Q: The target is a bacterial TetR/AcrR family transcriptional regulator, with this sequence: MEDMKMPRREREKLRQRKEMLAAALGLFSEKGYHNVSMQEIAQKAEFAIGTLYKFFKNKEDLYKALMLEQADRFHDKLTKAIKEPDDEIEKLRNYARAKGELFRANVSMIRLYFAETRGASFNVMAGLDSEIRERYSRFLQTLASVFERGIRRKRFKKIADPYYLAIALDSLTNAFLFLWVEAPERHPYPEDPETILDILFKGLVEP

The starting design is a 76-residue minibinder: HRRRALRYFLENMRQDLSEVITHFEKEAKKKKGKNDDDDDDDDDFDDDDFEAIKNFLEILKEAKEVLDEELEILKN

Computed backbone of the complex, before any changes:
């Protein structure tokens, strides 16, 4: 249990690092990556700029650390929601509910995360793309395992590879939840963010 | 800023859905061809399974159309 043996100084450095990343998240979300400087981040986090450089070599290094931290937190919350119920249909419903709660609570971070770090066509930083894709792939495998188990247990029809079912579900829920957040007049918030799943279940679940 | 972030997000989702649609169309064609060639797999494909794939494809294509419409609005 290496975490139980962490010295007080290391715990303090982790806290300072989180404060720097939180300040950076706020600035990047407001102004975009290119319009933020390391000096602005240090000033907002209330650290000397030299101290910030002890943690991060440059803005790219800091942005990469931030995006990986956010990806891990996002996927951890969704993974916990998936694992909590035992029934495959309820796993997917809980996933959609948890994602809706994440969107509602974290609009600025969601915008930054999905606009800058997801999708093959917008990976702007060397090396970040592969680490984000690796984390996303692991999460998709978790989601795919629900479809795989449900197909094996005859809860779901075998209509496609479980991994592609996971991509479809994740992309559909992301798209429609983000549309609701960004244009609520044309995409009213459904009382149950699981409405997309009800449509998919109609085509997947039963006889 | 919001408009640009929304456009990038929707473009990525549209691309993902297009890839999934292409995969499902290829799978449906492969399984239709196997049935014509008399190659039976136990869990592969009955009429109910084929109908489920068609329904799912229709759902995916409808969702993609919604994204296409939103992307067009954002262009203007």
């Amino acid at each position: 249990m290496e975490d139980m043996k962490m010295p007080r100084r290391e715990r303090e450095k982790l806290r300072q690092r989180k404060e720097m990343l939180a300040a950076a998240l706020g600035l990047f979300s407001e102004k975009g990556y290119h319009n933020v400087s390391m000096q602005e981040i240090a000033q907002k986090a209330e650290f000397a700029i030299g101290t910030l450089y002890k943690f991060f070599k440059n803005k790219e290094d800091l942005y990469k650390a931030l995006m990986l931290e956010q990806a891990d937190r996002f996927h951890d919350k969704l993974t916990k929601a998936i694992k909590e119920p035992d029934d495959e249909i309820e796993k997917l419903r809980n996933y959609a509910r948890a994602k809706g709660e994440l969107f509602r609570a974290n609009v600025s971070m969601i915008r930054l995360y999905f606009a800058e770090t997801r999708g093959a066509s917008f990976n702007v930083m060397a090396g970040l793309d592969s680490e984000i894709r690796e984390r996303y792939s692991r999460f998709l495998q978790t989601l795919a395992s629900v479809f795989e188990r449900g197909i094996r247990r005859k809860r779901f029809k075998k209509i496609a590879d479980p991994y592609y079912l996971a991509i479809a579900l994740d992309s559909l829920t992301n798209a429609f939840l983000f549309l609701w957040v960004e244009a609520p007049e044309r995409h009213p918030y459904p009382e149950d963010p699981e409405t997309i799943l009800d449509i998919l279940f109609k085509g997947l679940v039963e006889p | 800023h919001r408009r640009r972030a929304l456009r990038y997000f929707l473009e990525n989702m549209r691309q993902d859905l297009s890839e999934v649609i292409t995969h499902f169309e290829k799978e449906a064609k492969k399984k239709k061809g196997k049935n014509d060639d008399d190659d039976d797999d136990d869990d592969d494909f009955d009429d109910d399974d084929f109908e489920a794939i068609k329904n799912f494809l229709e759902i995916l294509k409808e969702a993609k159309e919604v994204l296409d419409e939103e992307l067009e609005i954002l262009k203007n």

Where do they meet?

A: The binder lays two helices across a largely hydrophobic target surface running from Y164 to E182. Target residues R111, F114 and R186 lie toward one end of the site, with I159 and L200 toward the other. Every structure and binding outcome here comes from computation, and nothing has been measured.

Q: What does L60K, in the binder's helix 2, do?

A: Predicted binding is greatly reduced. L60 rests against the target's L172, and with lysine the complex cannot be modelled reliably. Placing a charge against a hydrophobic surface is the likely cost.

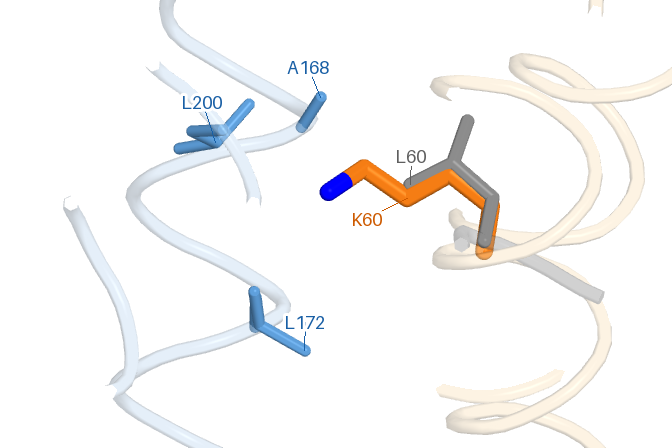
L60K near target residues A168, L172 and L200, with the old side chain gray, the new one orange and the target's residues blue. Only one of the repeated predictions is pictured each time, with dashes for its possible hydrogen bonds; the text follows the consensus of the predictions, so the two can differ.

Q: And L67E/E70R, further along that helix?

A: This variant comes out far behind in the prediction, with no dependable placement on the target. In the parent sequence, L67 touches target A175, while E70 forms a salt bridge with R186 and a hydrogen bond with H187. Charging a nonpolar contact could hurt, as could facing R186 with another arginine, but the effects cannot be separated.

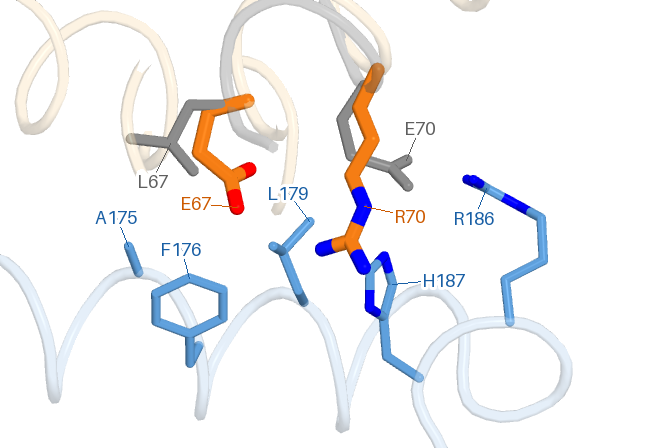
L67E/E70R laid onto the parent's pose, with target residues A175, F176, L179, R186 and H187.

Q: How does A52Y, also in helix 2, fare?

A: It is predicted to impair binding. A52 only grazes the target's I159 and G203. The variant's binding position is uncertain, so a lack of room for tyrosine is only a guess.

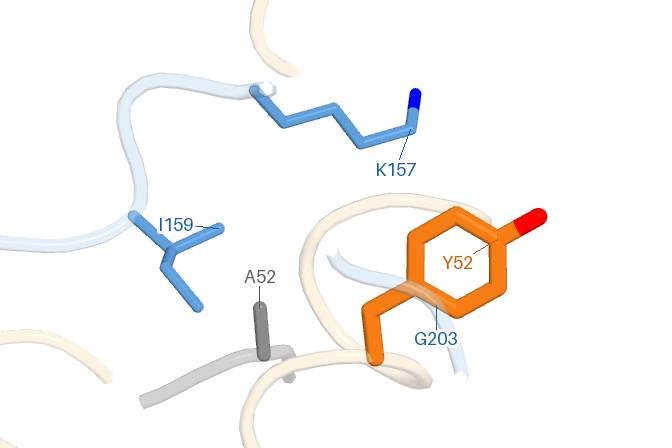
A52Y beside target residues K157, I159 and G203.

Q: What about R2F, in the binder's opening loop?

A: The change is predicted to be deleterious. R2 lies against the like-charged target R111 but also forms a salt bridge with E182. Phenylalanine cannot make that bridge, which may matter, though no trustworthy pose emerges to check this.

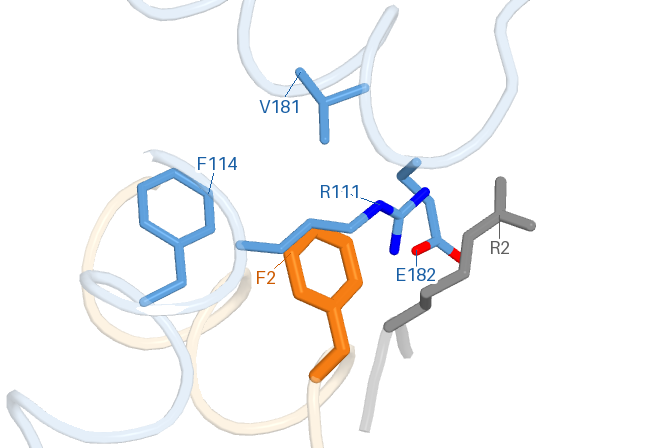
R2F with target residues R111, F114, V181 and E182.

Q: What happens with F56W, in helix 2?

A: Predicted binding is greatly improved, and this variant becomes the parent sequence. F56 nestles among the target's I159, L165, A168 and L200. Tryptophan keeps those neighbors, reaches F147 and donates a hydrogen bond to the backbone of L200. The larger ring seems to fill the pocket better, and its NH offers something phenylalanine lacks. Elsewhere, binder L10 trades target L179 for F178, and binder M13 and F24 gain contacts.

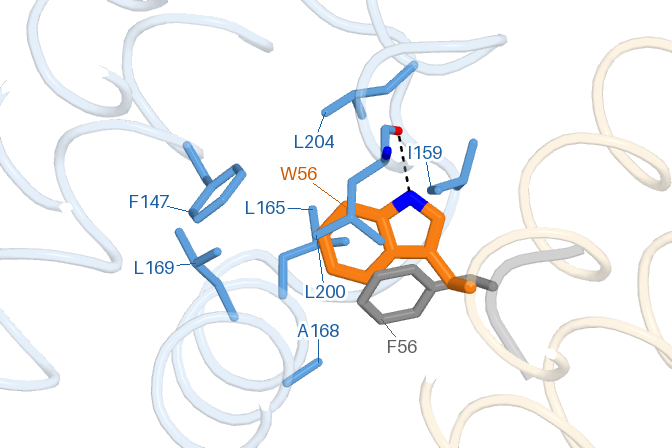
F56W among target residues F147, I159, L165, A168, L169, L200 and L204.

Q: And N55G/I59V, on either side of that position?

A: Predicted binding is essentially unchanged, so neither is kept. N55 only brushes target I199 and K202, and glycine makes no lasting contact. Valine at 59 gives up I199 but keeps L172 and L200, which may be enough.

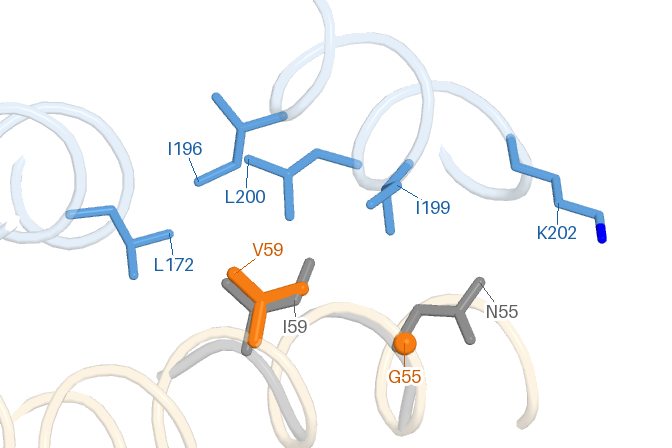
N55G/I59V with target residues L172, I196, I199, L200 and K202.

Q: What does D16L do in helix 1?

A: It is predicted to be neutral. In the parent sequence, D16 has only a faint contact with target S171, whereas leucine leans on I167. Binder R2 also regains its salt bridge with E182, along with its closeness to R111. None of this yields a net gain, and D16 stays.

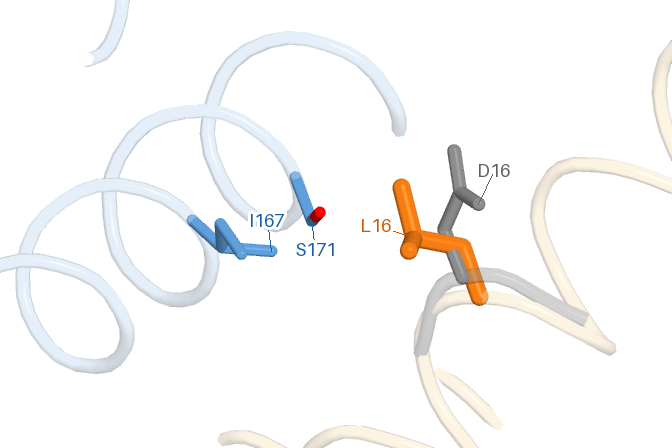
D16L next to target residues I167 and S171.

Q: How about L6W, near the start of that helix?

A: The variant comes out ahead in the prediction and is the new parent sequence. L6 touches the target's F178 and E182, and tryptophan extends to F114 as well. A broad ring plausibly suits this aromatic patch, enough to outweigh contacts lost by binder A5, L10 and E70.

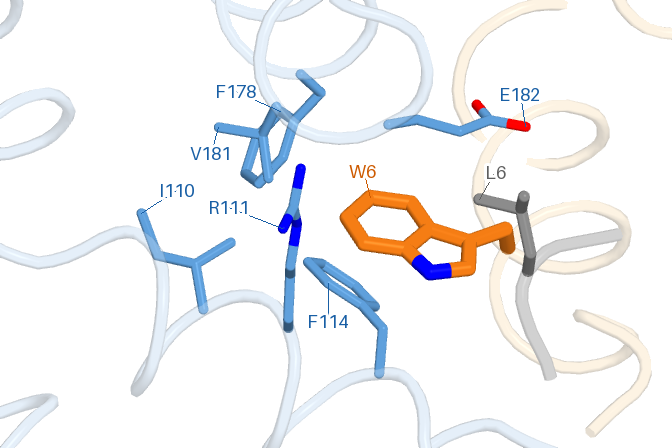
L6W with target residues I110, R111, F114, F178, V181 and E182.

Q: What is the effect of F24I, later in helix 1?

A: Predicted binding is reduced. F24 spreads over target A160, Y164, L165 and A168, while isoleucine only just reaches A160. Binder E27 and L60 lose contacts too. Hydrophobicity alone appears insufficient without the ring's reach.

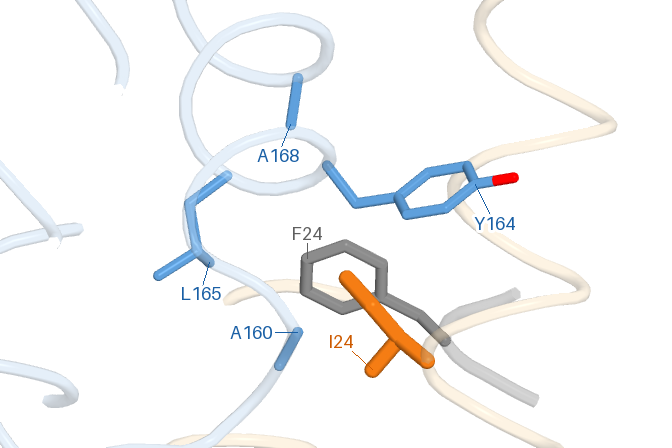
F24I against target residues A160, Y164, L165 and A168.

Q: And E70Q, back in helix 2?

A: It is predicted to be strongly deleterious. Glutamine still touches target L179 and hydrogen-bonds to H187, but the salt bridge with R186 disappears, as does binder I73's contact with that arginine. Since glutamine and glutamate are nearly the same shape, the negative charge is probably what counts.

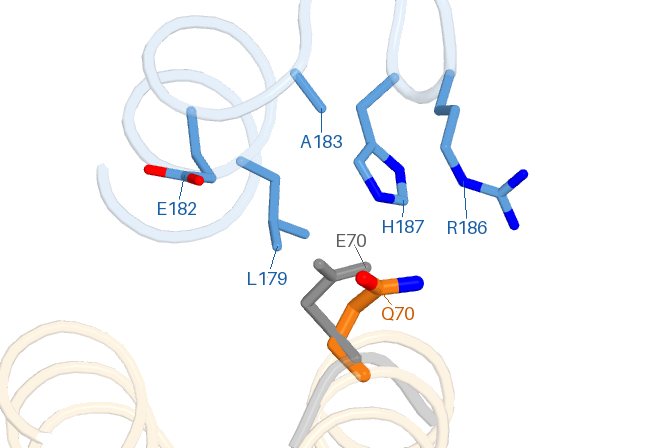
E70Q with target residues L179, E182, A183, R186 and H187.

Q: What does F24A do?

A: It comes out far behind in the prediction. Alanine holds none of the ring's contacts, and the binder shifts on the target. Despite some new contacts near its N-terminus, binder W6 loses F114, L17 loses S171 and E27 loses A160. Together with the milder result for isoleucine, this suggests that F24 helps seat the whole helix.

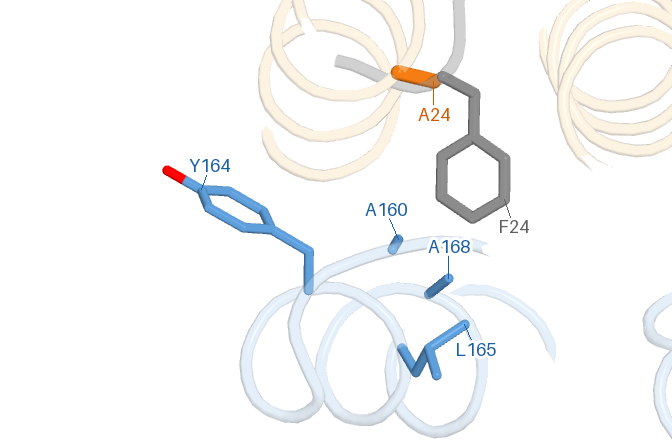
F24A by target residues A160, Y164, L165 and A168.

Q: What about V20F, one helical turn earlier?

A: This change is predicted to impair binding severely. V20 fits against the target's I167 and A168. Phenylalanine keeps both and adds S171, but binder F24 loses Y164 and E27 loses A160. The ring may be too bulky for this spot, displacing its neighbors along the helix.

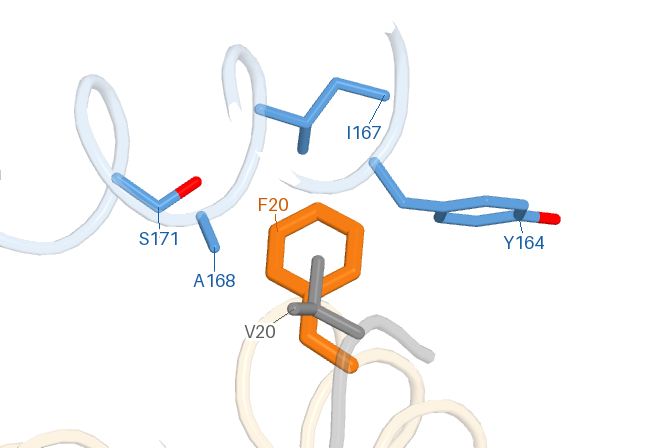
V20F among target residues Y164, I167, A168 and S171.

Q: How does A5S, early in helix 1, compare?

A: Predicted binding stays about level, and the change is not adopted. A5 touches target R118, whereas serine touches F114, and a distant salt bridge appears between binder D49 and target K157. Either small side chain seems acceptable here.

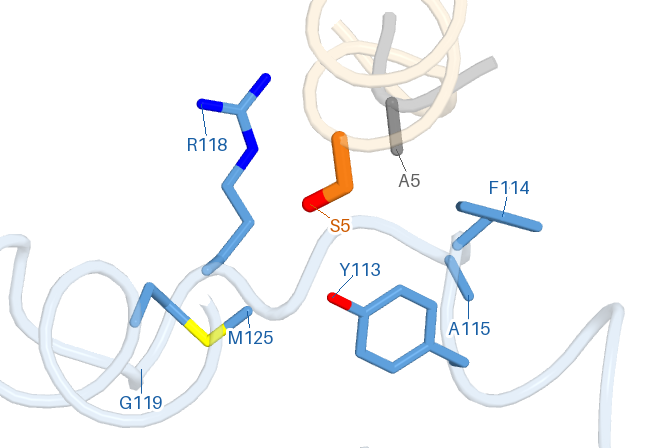
A5S with target residues Y113, F114, A115, R118, G119 and M125.

Q: And W6I, next door?

A: The variant falls behind the parent sequence in the prediction. Isoleucine keeps target E182 but loses F114 and F178, and binder R2 moves near the like-charged R111. As with leucine, an aliphatic side chain apparently covers this patch less well than tryptophan.

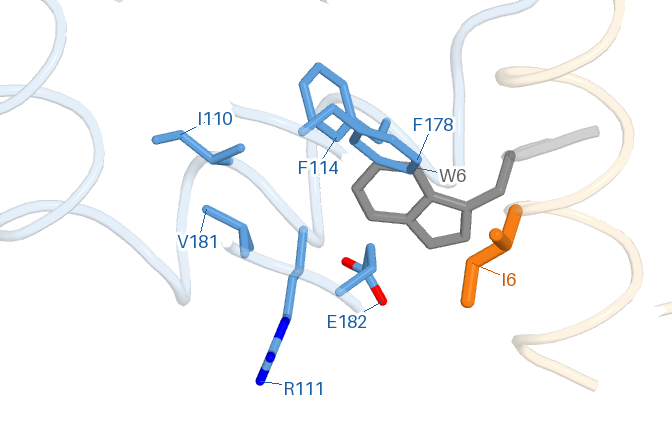
W6I beside target residues I110, R111, F114, F178, V181 and E182.

Q: What comes of L60A/E70S, both in helix 2?

A: Predicted binding is sharply reduced. L60 contacts target A168 and L172, while alanine scarcely reaches L172. Serine at 70 gives up L179, the R186 salt bridge and the H187 hydrogen bond. Binder F24 and L67 also lose contacts, and new salt bridges from binder D46 and D49 to K157 do not compensate. Losing the charge at 70 could suffice, judging by E70Q, so the share due to L60A is unknown.

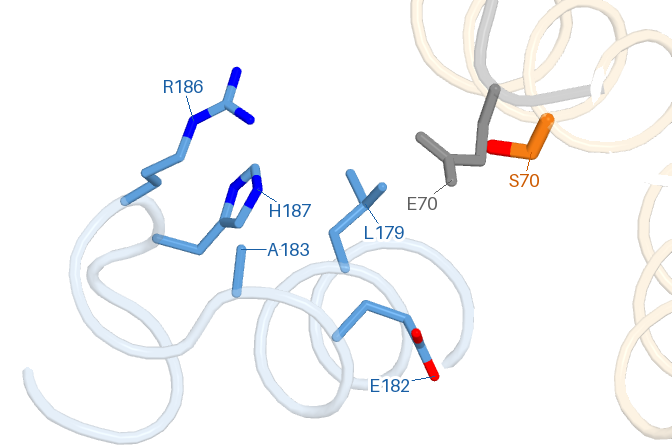
E70S with target residues L179, E182, A183, R186 and H187.

Q: How does R2N/L10F, in the opening loop and helix 1, turn out?

A: The pair is predicted to be beneficial, and both changes enter the parent sequence. By now R2 has no stable partner, and asparagine only skims target F114 and A115. L10 just brushes L179, whereas phenylalanine lies against F178, L179 and E182. Binder E70 also comes into contact with E182. The added ring is a plausible explanation, but neither change is seen alone, so neither can take the credit.

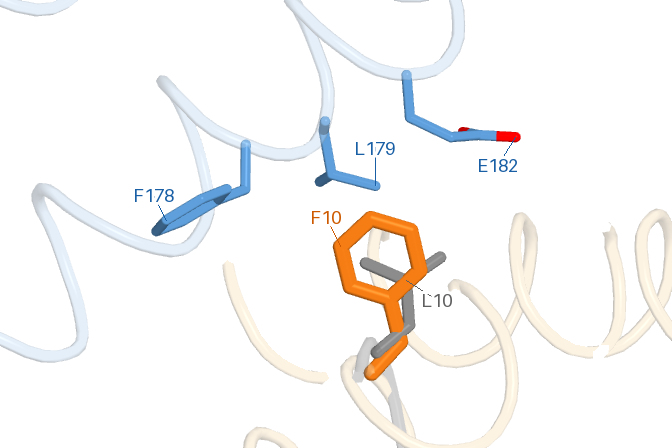
L10F against target residues F178, L179 and E182.

Q: And F9Y, in helix 1?

A: It is predicted to be neutral, so F9 remains. Both rings sit against the target's F114 and F178, and binder A5 loses its contact with R118. The added hydroxyl seems to be tolerated without contributing anything.

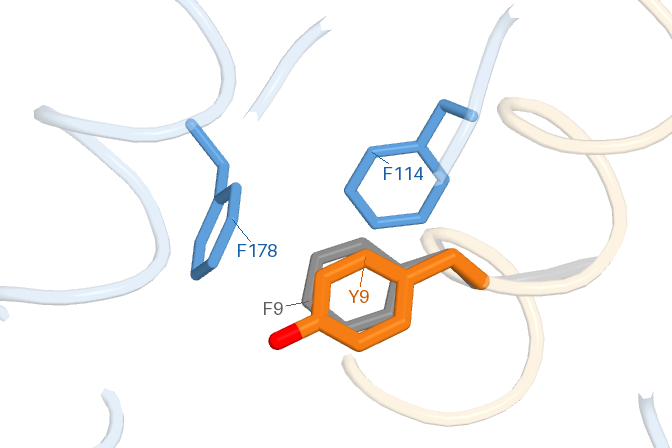
F9Y with target residues F114 and F178.

Q: Which design is best overall?

A: The one carrying R2N/L6W/L10F/F56W, which comes out far ahead of the start in the prediction and has a confidently modelled interface. Its sequence is: HNRRAWRYFFENMRQDLSEVITHFEKEAKKKKGKNDDDDDDDDDFDDDDFEAIKNWLEILKEAKEVLDEELEILKN

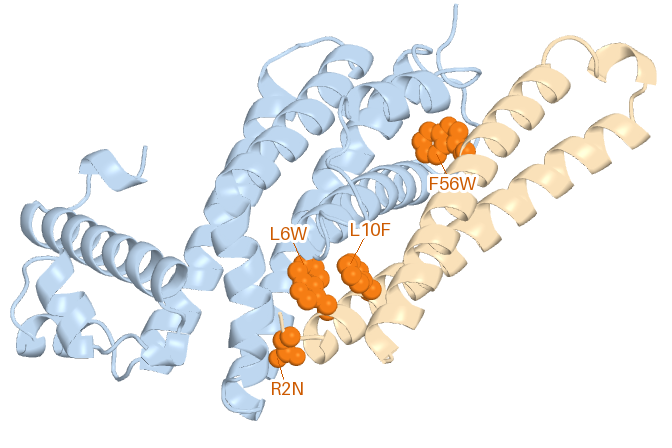
The whole final complex, with the target pale blue, the binder pale orange and the side chains that differ from the start as orange spheres.

Q: What does this target want from a binder?

A: The predictions favor aromatic rings at several places along the site. The largest gain comes from binder W56, which sits in the pocket around target F147, I159, L165 and L200 and hydrogen-bonds to the backbone. Binder F24 covers the patch from A160 to A168. At the other end, binder W6, F9 and F10 gather around target F114, F178 and L179, though the evidence for F10 is shared with N2.

They also favor leucine at binder position 60 against target L172, compact valine at 20, and negatively charged glutamate at 70 facing R186 and H187. Binder positions 5, 9, 16, 55 and 59 tolerate the replacements tried.

The changes to avoid, by these predictions, are a positive charge at 60, loss of the negative charge at 70, smaller aliphatic side chains at 6 or 24, and bulky rings at 20, 52 or, at least in the starting design, 2. Extra bulk appears to pay only where the target has room for it and the neighboring side chains can keep the binder seated.